Antibody mutations at a tryptophan-bearing face of a DUF1905 protein

A loop tryptophan, flanked by alanine and glycine, was the landmark of this site on a DUF1905 domain-containing protein from Alphaproteobacteria. The binder was an antibody Fv. All structures were modelled, and every binding outcome is a prediction from those models rather than a measurement.

Target: MSYSFTGRLWRWQGEAPASWIFVTLPGDIAFEIKCQVADRRAWGSVAVEARIGATAWHTSLFPEKAAGSYLLPIKASVRKTENLGDGDEATIELTVKG

Starting Fv: VH: QVQLQESGPGLVKPSETLSLTCTVSGGSDDEDVSILGWIRQPPGKGLEWIGSIYFPFTPYYNPSLKSRVTISVDTSKNQFSLKMNSMTAADTAVYYCARADDEFDDDDDDDDYQYKIYWGQGTLVTVSS VL: QSALTQPPSVSGAPGQRVAISCTGSSAGFLAGNGVHWYQQLPRTAPKLLIYGSNKRSSGVPDRFSGSQSGTSASLVITGLQPEDEADYFCQSLDNSEMHLVFGTGTKVTVL

Numbering is sequential along each chain. Binder residues are marked VH or VL, and unmarked residues are the target's. Both chains initially surrounded Trp43, while VH CDR-H1 and CDR-H2 covered an aromatic patch of Trp12, Trp20, Phe22 and Phe62. Each candidate was made from the current lead, initially the starting Fv, and compared with it.

VH aspartate 32 to glutamine with VL leucine 100 to tryptophan was predicted to weaken binding greatly. VH Asp32 had formed a salt bridge with Lys75, and VL Leu100 had rested against Trp43. No reliable complex emerged, so lost charge pairing and crowding at Trp43 were only possible causes.

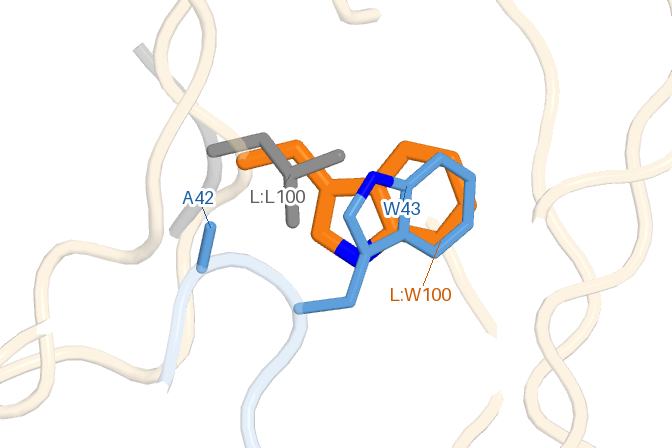
VL leucine 100 to tryptophan on the earlier pose, near Ala42 and Trp43, with the old side chain gray, the new orange and target residues blue. Here and below, any dashes link polar atoms that lie close in one sampled model; the description keeps to bonds found in a majority of the models.

Combining VH proline 56 to aspartate with VL glycine 52 to proline gave a far poorer predicted binder. VH Pro56 had nestled among Trp12, Ala16, Trp20 and Phe22, a nonpolar setting ill suited to a carboxylate. VL Gly52 had only grazed Asp39 and Arg40. This candidate also could not be placed reliably.

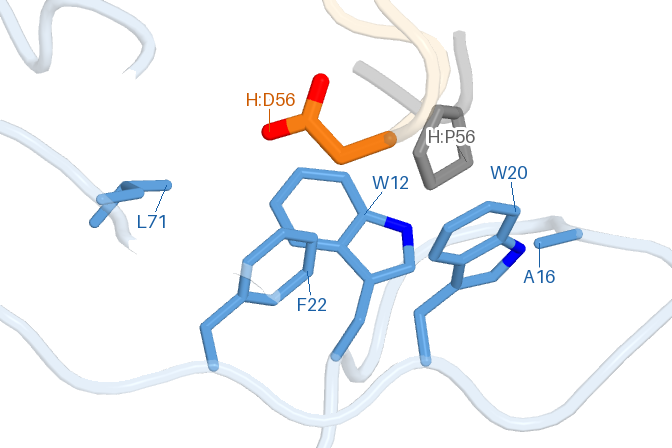
VH proline 56 to aspartate on the earlier pose, among Trp12, Trp20 and Phe22.

VH serine 28 to phenylalanine with VH aspartate 102 to asparagine improved predicted binding greatly, and became the current lead. Neither residue at VH 28 held a steady contact, and VH Asn102 kept the hydrogen bonds to Ser45 and Ser60 and the contact with Ala47. A neutral amide may have been cheaper to bury, but the contacts did not explain the gain.

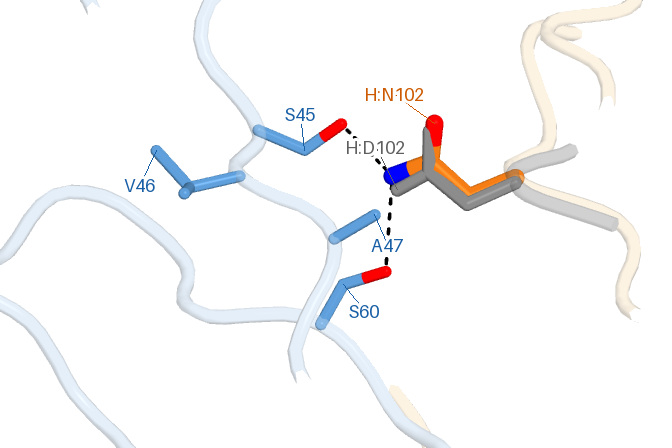
VH aspartate 102 to asparagine beside Ser45, Ala47 and Ser60.

VL serine 53 to asparagine with VL serine 96 to asparagine left predicted binding essentially unchanged and was not kept. VL 53 skimmed Asp39 before and after, while VL Asn96 came just within reach of Lys34. Both were peripheral.

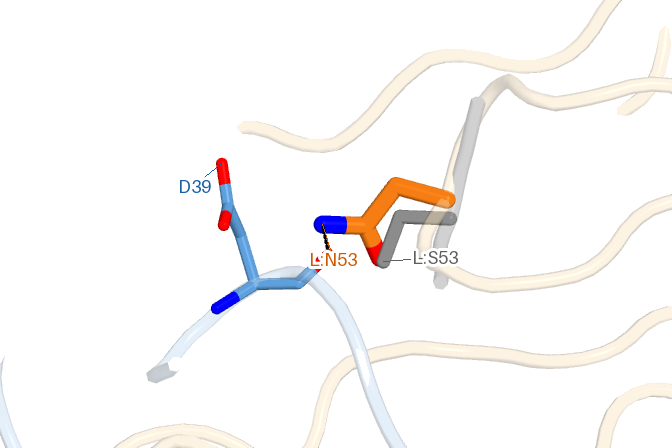
VL serine 53 to asparagine near Asp39.

VH glutamate 31 to aspartate with VL asparagine 95 to leucine made a better predicted binder, which took over as the current lead. VH Asp31 preserved the hydrogen bond to the Ala76 backbone and added contact with Lys75. VL Leu95 lay against Lys34 and Pro63, where asparagine had made no lasting contact. Either added contact could have helped.

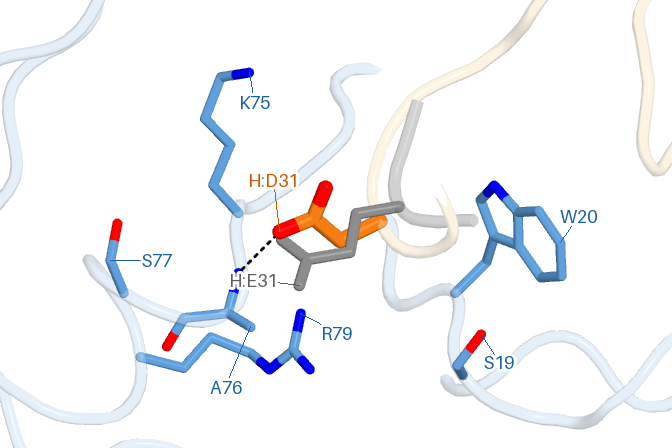
VH glutamate 31 to aspartate beside Lys75 and Ala76.

For VH phenylalanine 57 to tyrosine with VH tyrosine 115 to tryptophan, the predicted effect was strongly negative. VH Phe57 had sat against Trp12, Phe22 and Leu71, but in a shifted pose the tyrosine only brushed Pro63 and Glu64. VH 115 moved from the fringe of Trp43 and Ser45 onto Phe62. An unwelcome hydroxyl or the larger ring could have displaced the binder.

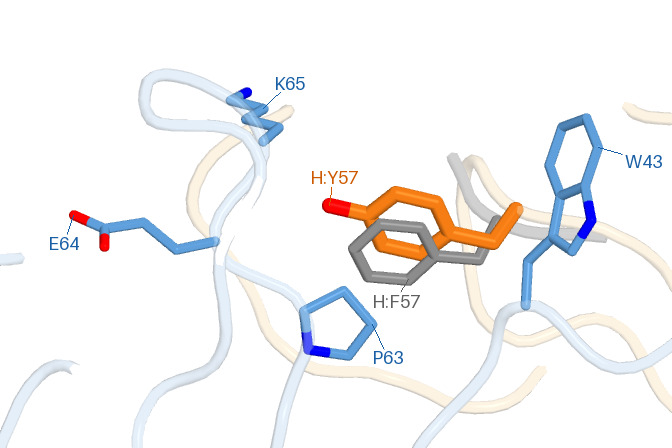
VH phenylalanine 57 to tyrosine with Pro63 and Glu64, the old binder laid onto the new pose.

VH aspartate 31 to glutamate with VH isoleucine 35 to valine reduced predicted binding. The glutamate again lacked the Lys75 contact, while VH Val35 still met Trp43 and Phe62 with one carbon fewer. This was consistent with a preference for aspartate at VH 31, although looser packing at VH 35 could also have been responsible.

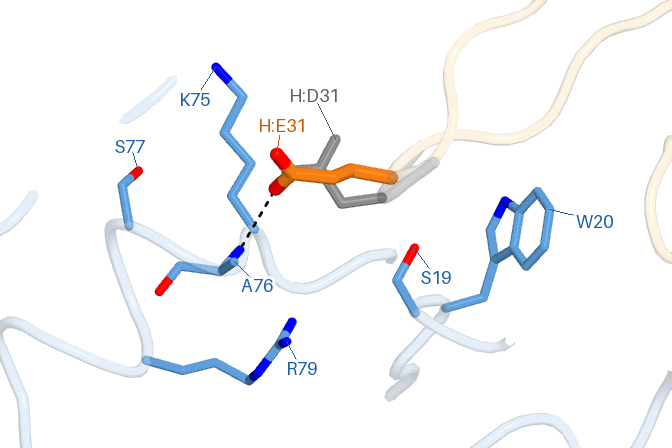
VH aspartate 31 to glutamate beside Lys75 and Ala76.

VL lysine 55 to aspartate with VL leucine 95 to aspartate had a neutral predicted effect and was set aside. VL Asp55 gained a salt bridge with Arg40, while VL Asp95 gave up the leucine's contacts with Lys34 and Pro63. The changes may have cancelled, or both may have mattered little.

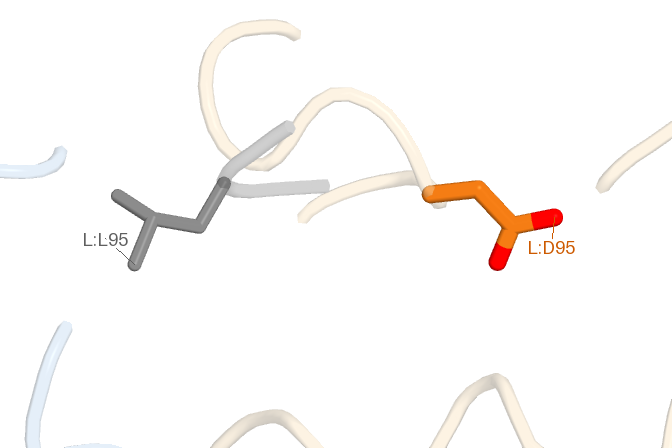
VL leucine 95 to aspartate, the old binder laid onto the new pose, with no target residue close enough to draw.

VH valine 33 to proline with VH proline 56 to valine was predicted to destabilize the complex severely. VH 33 kept Phe62 but traded Phe22 for Pro73, and VH 56 still touched Trp12 and Trp20. Neighbouring CDR-H1 hydrogen bonds to Ser19 and Trp20 disappeared, suggesting that relocating proline's backbone constraint had reshaped the loops.

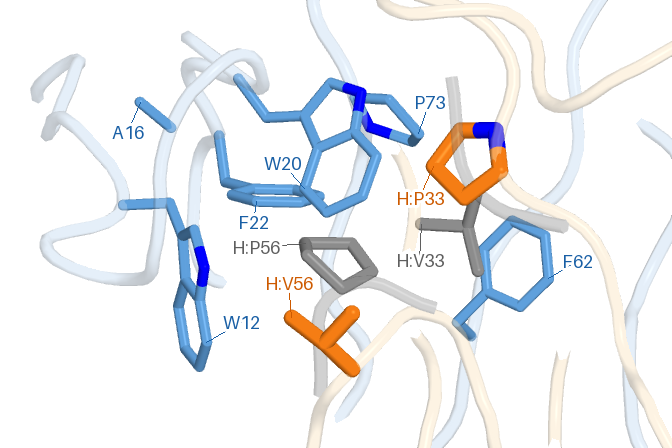
VH valine 33 to proline and VH proline 56 to valine among Trp12, Trp20, Phe22 and Phe62.

With VH aspartate 32 to tryptophan and VH aspartate 110 to asparagine, predicted binding fell sharply. VH Asp32 had hydrogen bonded to Thr59 and, through its backbone, to Trp20, whereas the bulky tryptophan merely grazed Trp20. VH Asn110 lost the salt bridge with Lys97. Neither mutation replaced the polar contacts it removed.

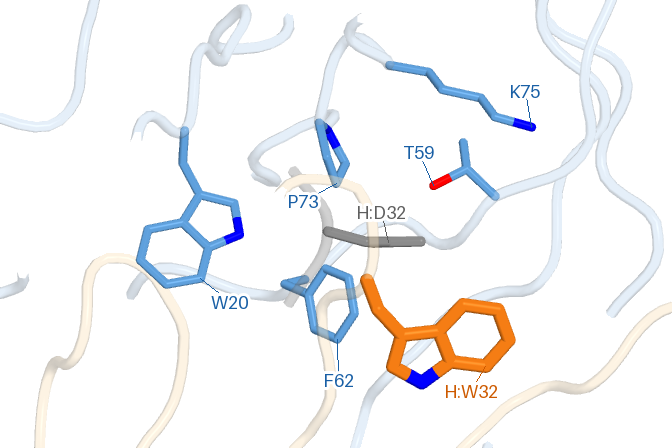
VH aspartate 32 to tryptophan near Trp20 and Thr59.

VH serine 34 to alanine with VH phenylalanine 55 to proline was predicted to strengthen binding, and the candidate became the current lead. VH Ala34 lightly touched Phe62, where serine had no steady contact. VH Phe55 had lain against Ala16 and Trp20, but the proline met Phe22 and Phe62, and VH Pro56 also reached Phe22. The compact ring plausibly let CDR-H2 settle closer into the aromatic patch.

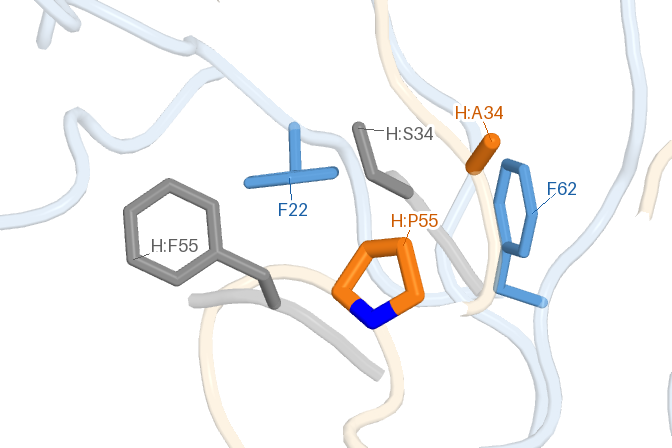
VH phenylalanine 55 to proline and VH serine 34 to alanine with Phe22 and Phe62, the old binder laid onto the new pose.

VH proline 55 to tyrosine with VL glutamine 91 to leucine yielded a much poorer predicted binder. No dependable pose was found. The pair removed the proline against Phe22 and Phe62 and the amide that hydrogen bonded to the Ala42 backbone, a bond leucine's side chain cannot make.

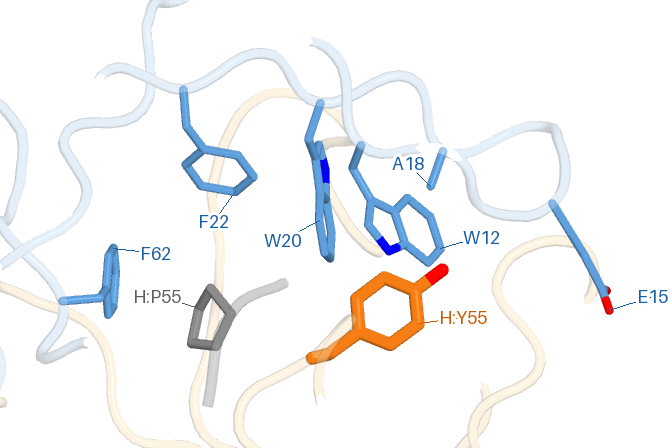
VH proline 55 to tyrosine on the earlier pose, near Trp20, Phe22 and Phe62.

Predicted binding held level for VH aspartate 30 to proline with VL asparagine 33 to glutamate, so the current lead stayed. VH Pro30 lost the hydrogen bond to the Ser19 backbone and only skimmed Trp20, while VL 33 remained marginal near Ala38. The Ser19 bond appeared dispensable.

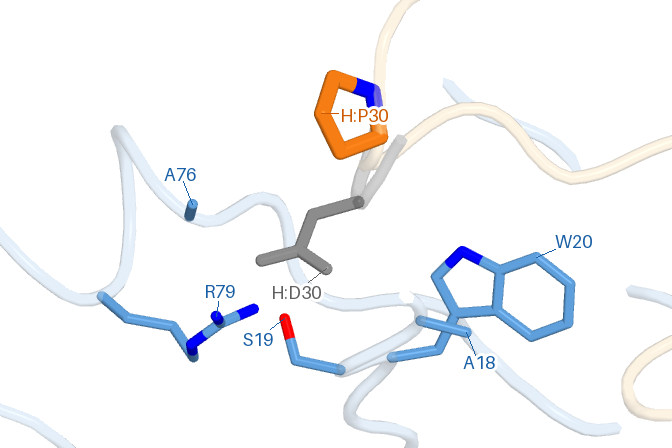
VH aspartate 30 to proline near Ser19 and Trp20.

VH aspartate 30 to glutamate with VH alanine 98 to proline made no appreciable difference to predicted binding and was not adopted. The longer acid left Ser19 for contact with Ala76 and a salt bridge with Arg79. VH Pro98 touched Trp43 as alanine had. Again a new salt bridge came without a net gain.

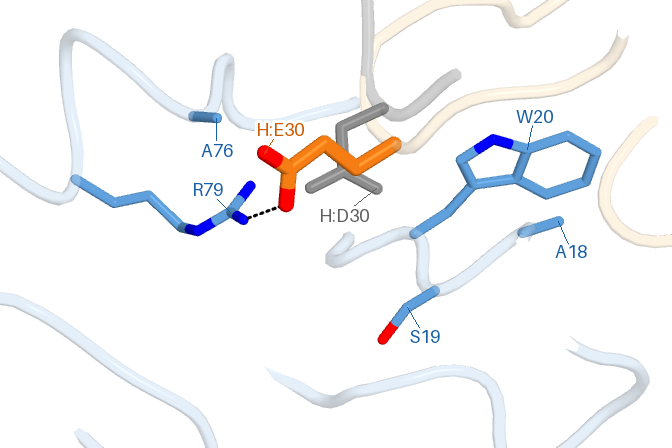
VH aspartate 30 to glutamate near Ser19, Ala76 and Arg79.

VH valine 33 to alanine with VH alanine 100 to tyrosine was predicted to weaken binding. VH 33 still contacted Trp20, Phe62 and Pro73, and VH 100 still contacted Trp43, while VH Asp30 took over from VH Asp31 at Lys75 and Ala76. Underfilling one spot or crowding the other was plausible, though the contacts did not settle it.

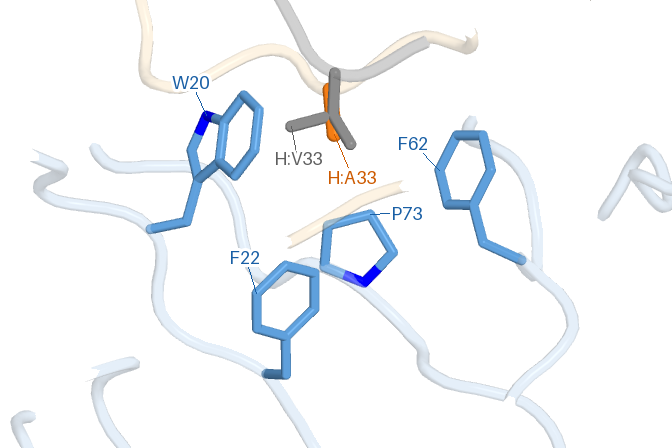
VH valine 33 to alanine among Trp20, Phe62 and Pro73.

The predicted effect of VH proline 55 to valine with VL asparagine 33 to lysine was markedly negative. VH Val55 touched Trp20 instead of Phe22 and Phe62, and VH Asp101 lost its hydrogen bonds to Ser45 and Ser60. VL 33 stayed marginal, now near Asp39, making the lost proline the likelier cause.

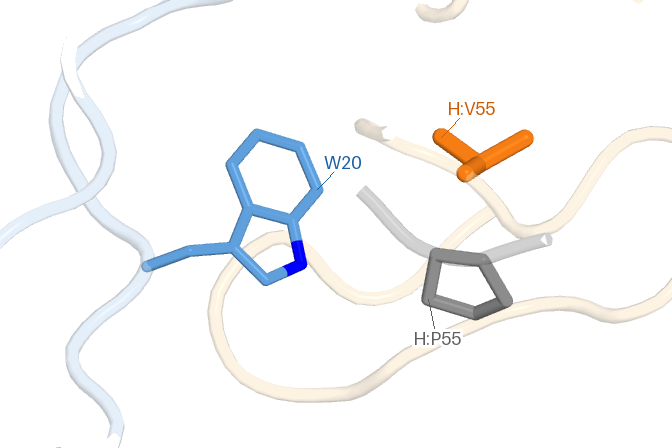
VH proline 55 to valine near Trp20, the old binder laid onto the new pose.

VH phenylalanine 28 to tryptophan with VH aspartate 30 to phenylalanine reduced predicted binding substantially. The binder adopted a different pose, with VH 28 losing its light touch on Trp20 and VH 30 exchanging the Ser19 bond for one from its backbone to Trp20. Since proline and glutamate had been tolerated at VH 30, added aromatic bulk was a likelier problem than the missing aspartate.

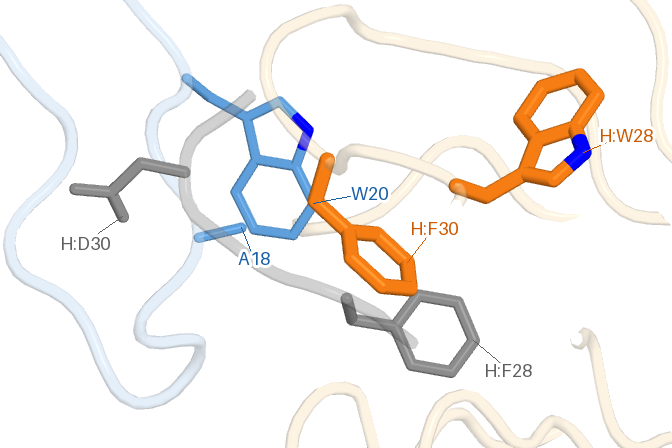
VH aspartate 30 to phenylalanine and VH phenylalanine 28 to tryptophan near Ala18 and Trp20, the old binder laid onto the new pose.

The best design carried VH Phe28, Asp31, Ala34, Pro55 and Asn102, together with VL Leu95. It was a far better predicted binder than the start, with a confidently modelled interface.

Final Fv: VH: QVQLQESGPGLVKPSETLSLTCTVSGGFDDDDVAILGWIRQPPGKGLEWIGSIYPPFTPYYNPSLKSRVTISVDTSKNQFSLKMNSMTAADTAVYYCARADNEFDDDDDDDDYQYKIYWGQGTLVTVSS VL: QSALTQPPSVSGAPGQRVAISCTGSSAGFLAGNGVHWYQQLPRTAPKLLIYGSNKRSSGVPDRFSGSQSGTSASLVITGLQPEDEADYFCQSLDLSEMHLVFGTGTKVTVL

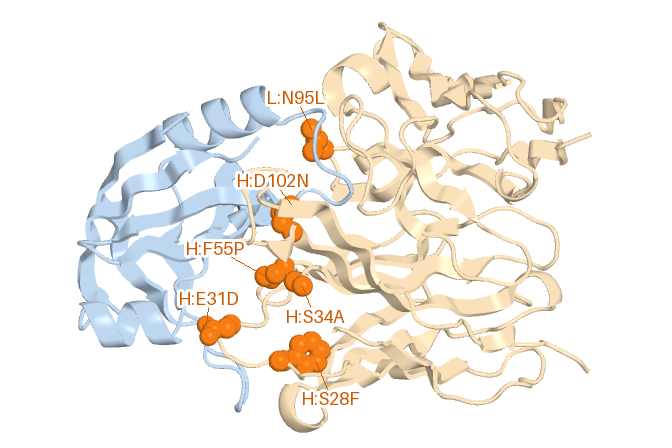
The final complex, with the target pale blue, the binder pale orange and side chains differing from the start as orange spheres.

Mutations came in pairs, so individual preferences remain inferences. The predictions favored enclosing Trp43 with aliphatic side chains at VH Ile35, VH Ala100 and VL Leu100, alongside hydrogen bonds from VL Tyr38 to Trp43 and VL Gln91 to the Ala42 backbone. On the aromatic patch they favored nonpolar VH Val33, Pro55, Pro56 and Phe57. Ser45 and Ser60 suited the short polar side chains of VH Asp101 and Asn102, and Lys75 and Ala76 suited VH Asp31. The predictions argued against charge or hydroxyls in the aromatic patch, larger rings around Trp43 or in CDR-H1 of the final design, and replacing the CDR-H2 prolines or the acids at VH 32 and VH 110. Extra salt bridges at the rim brought no predicted benefit.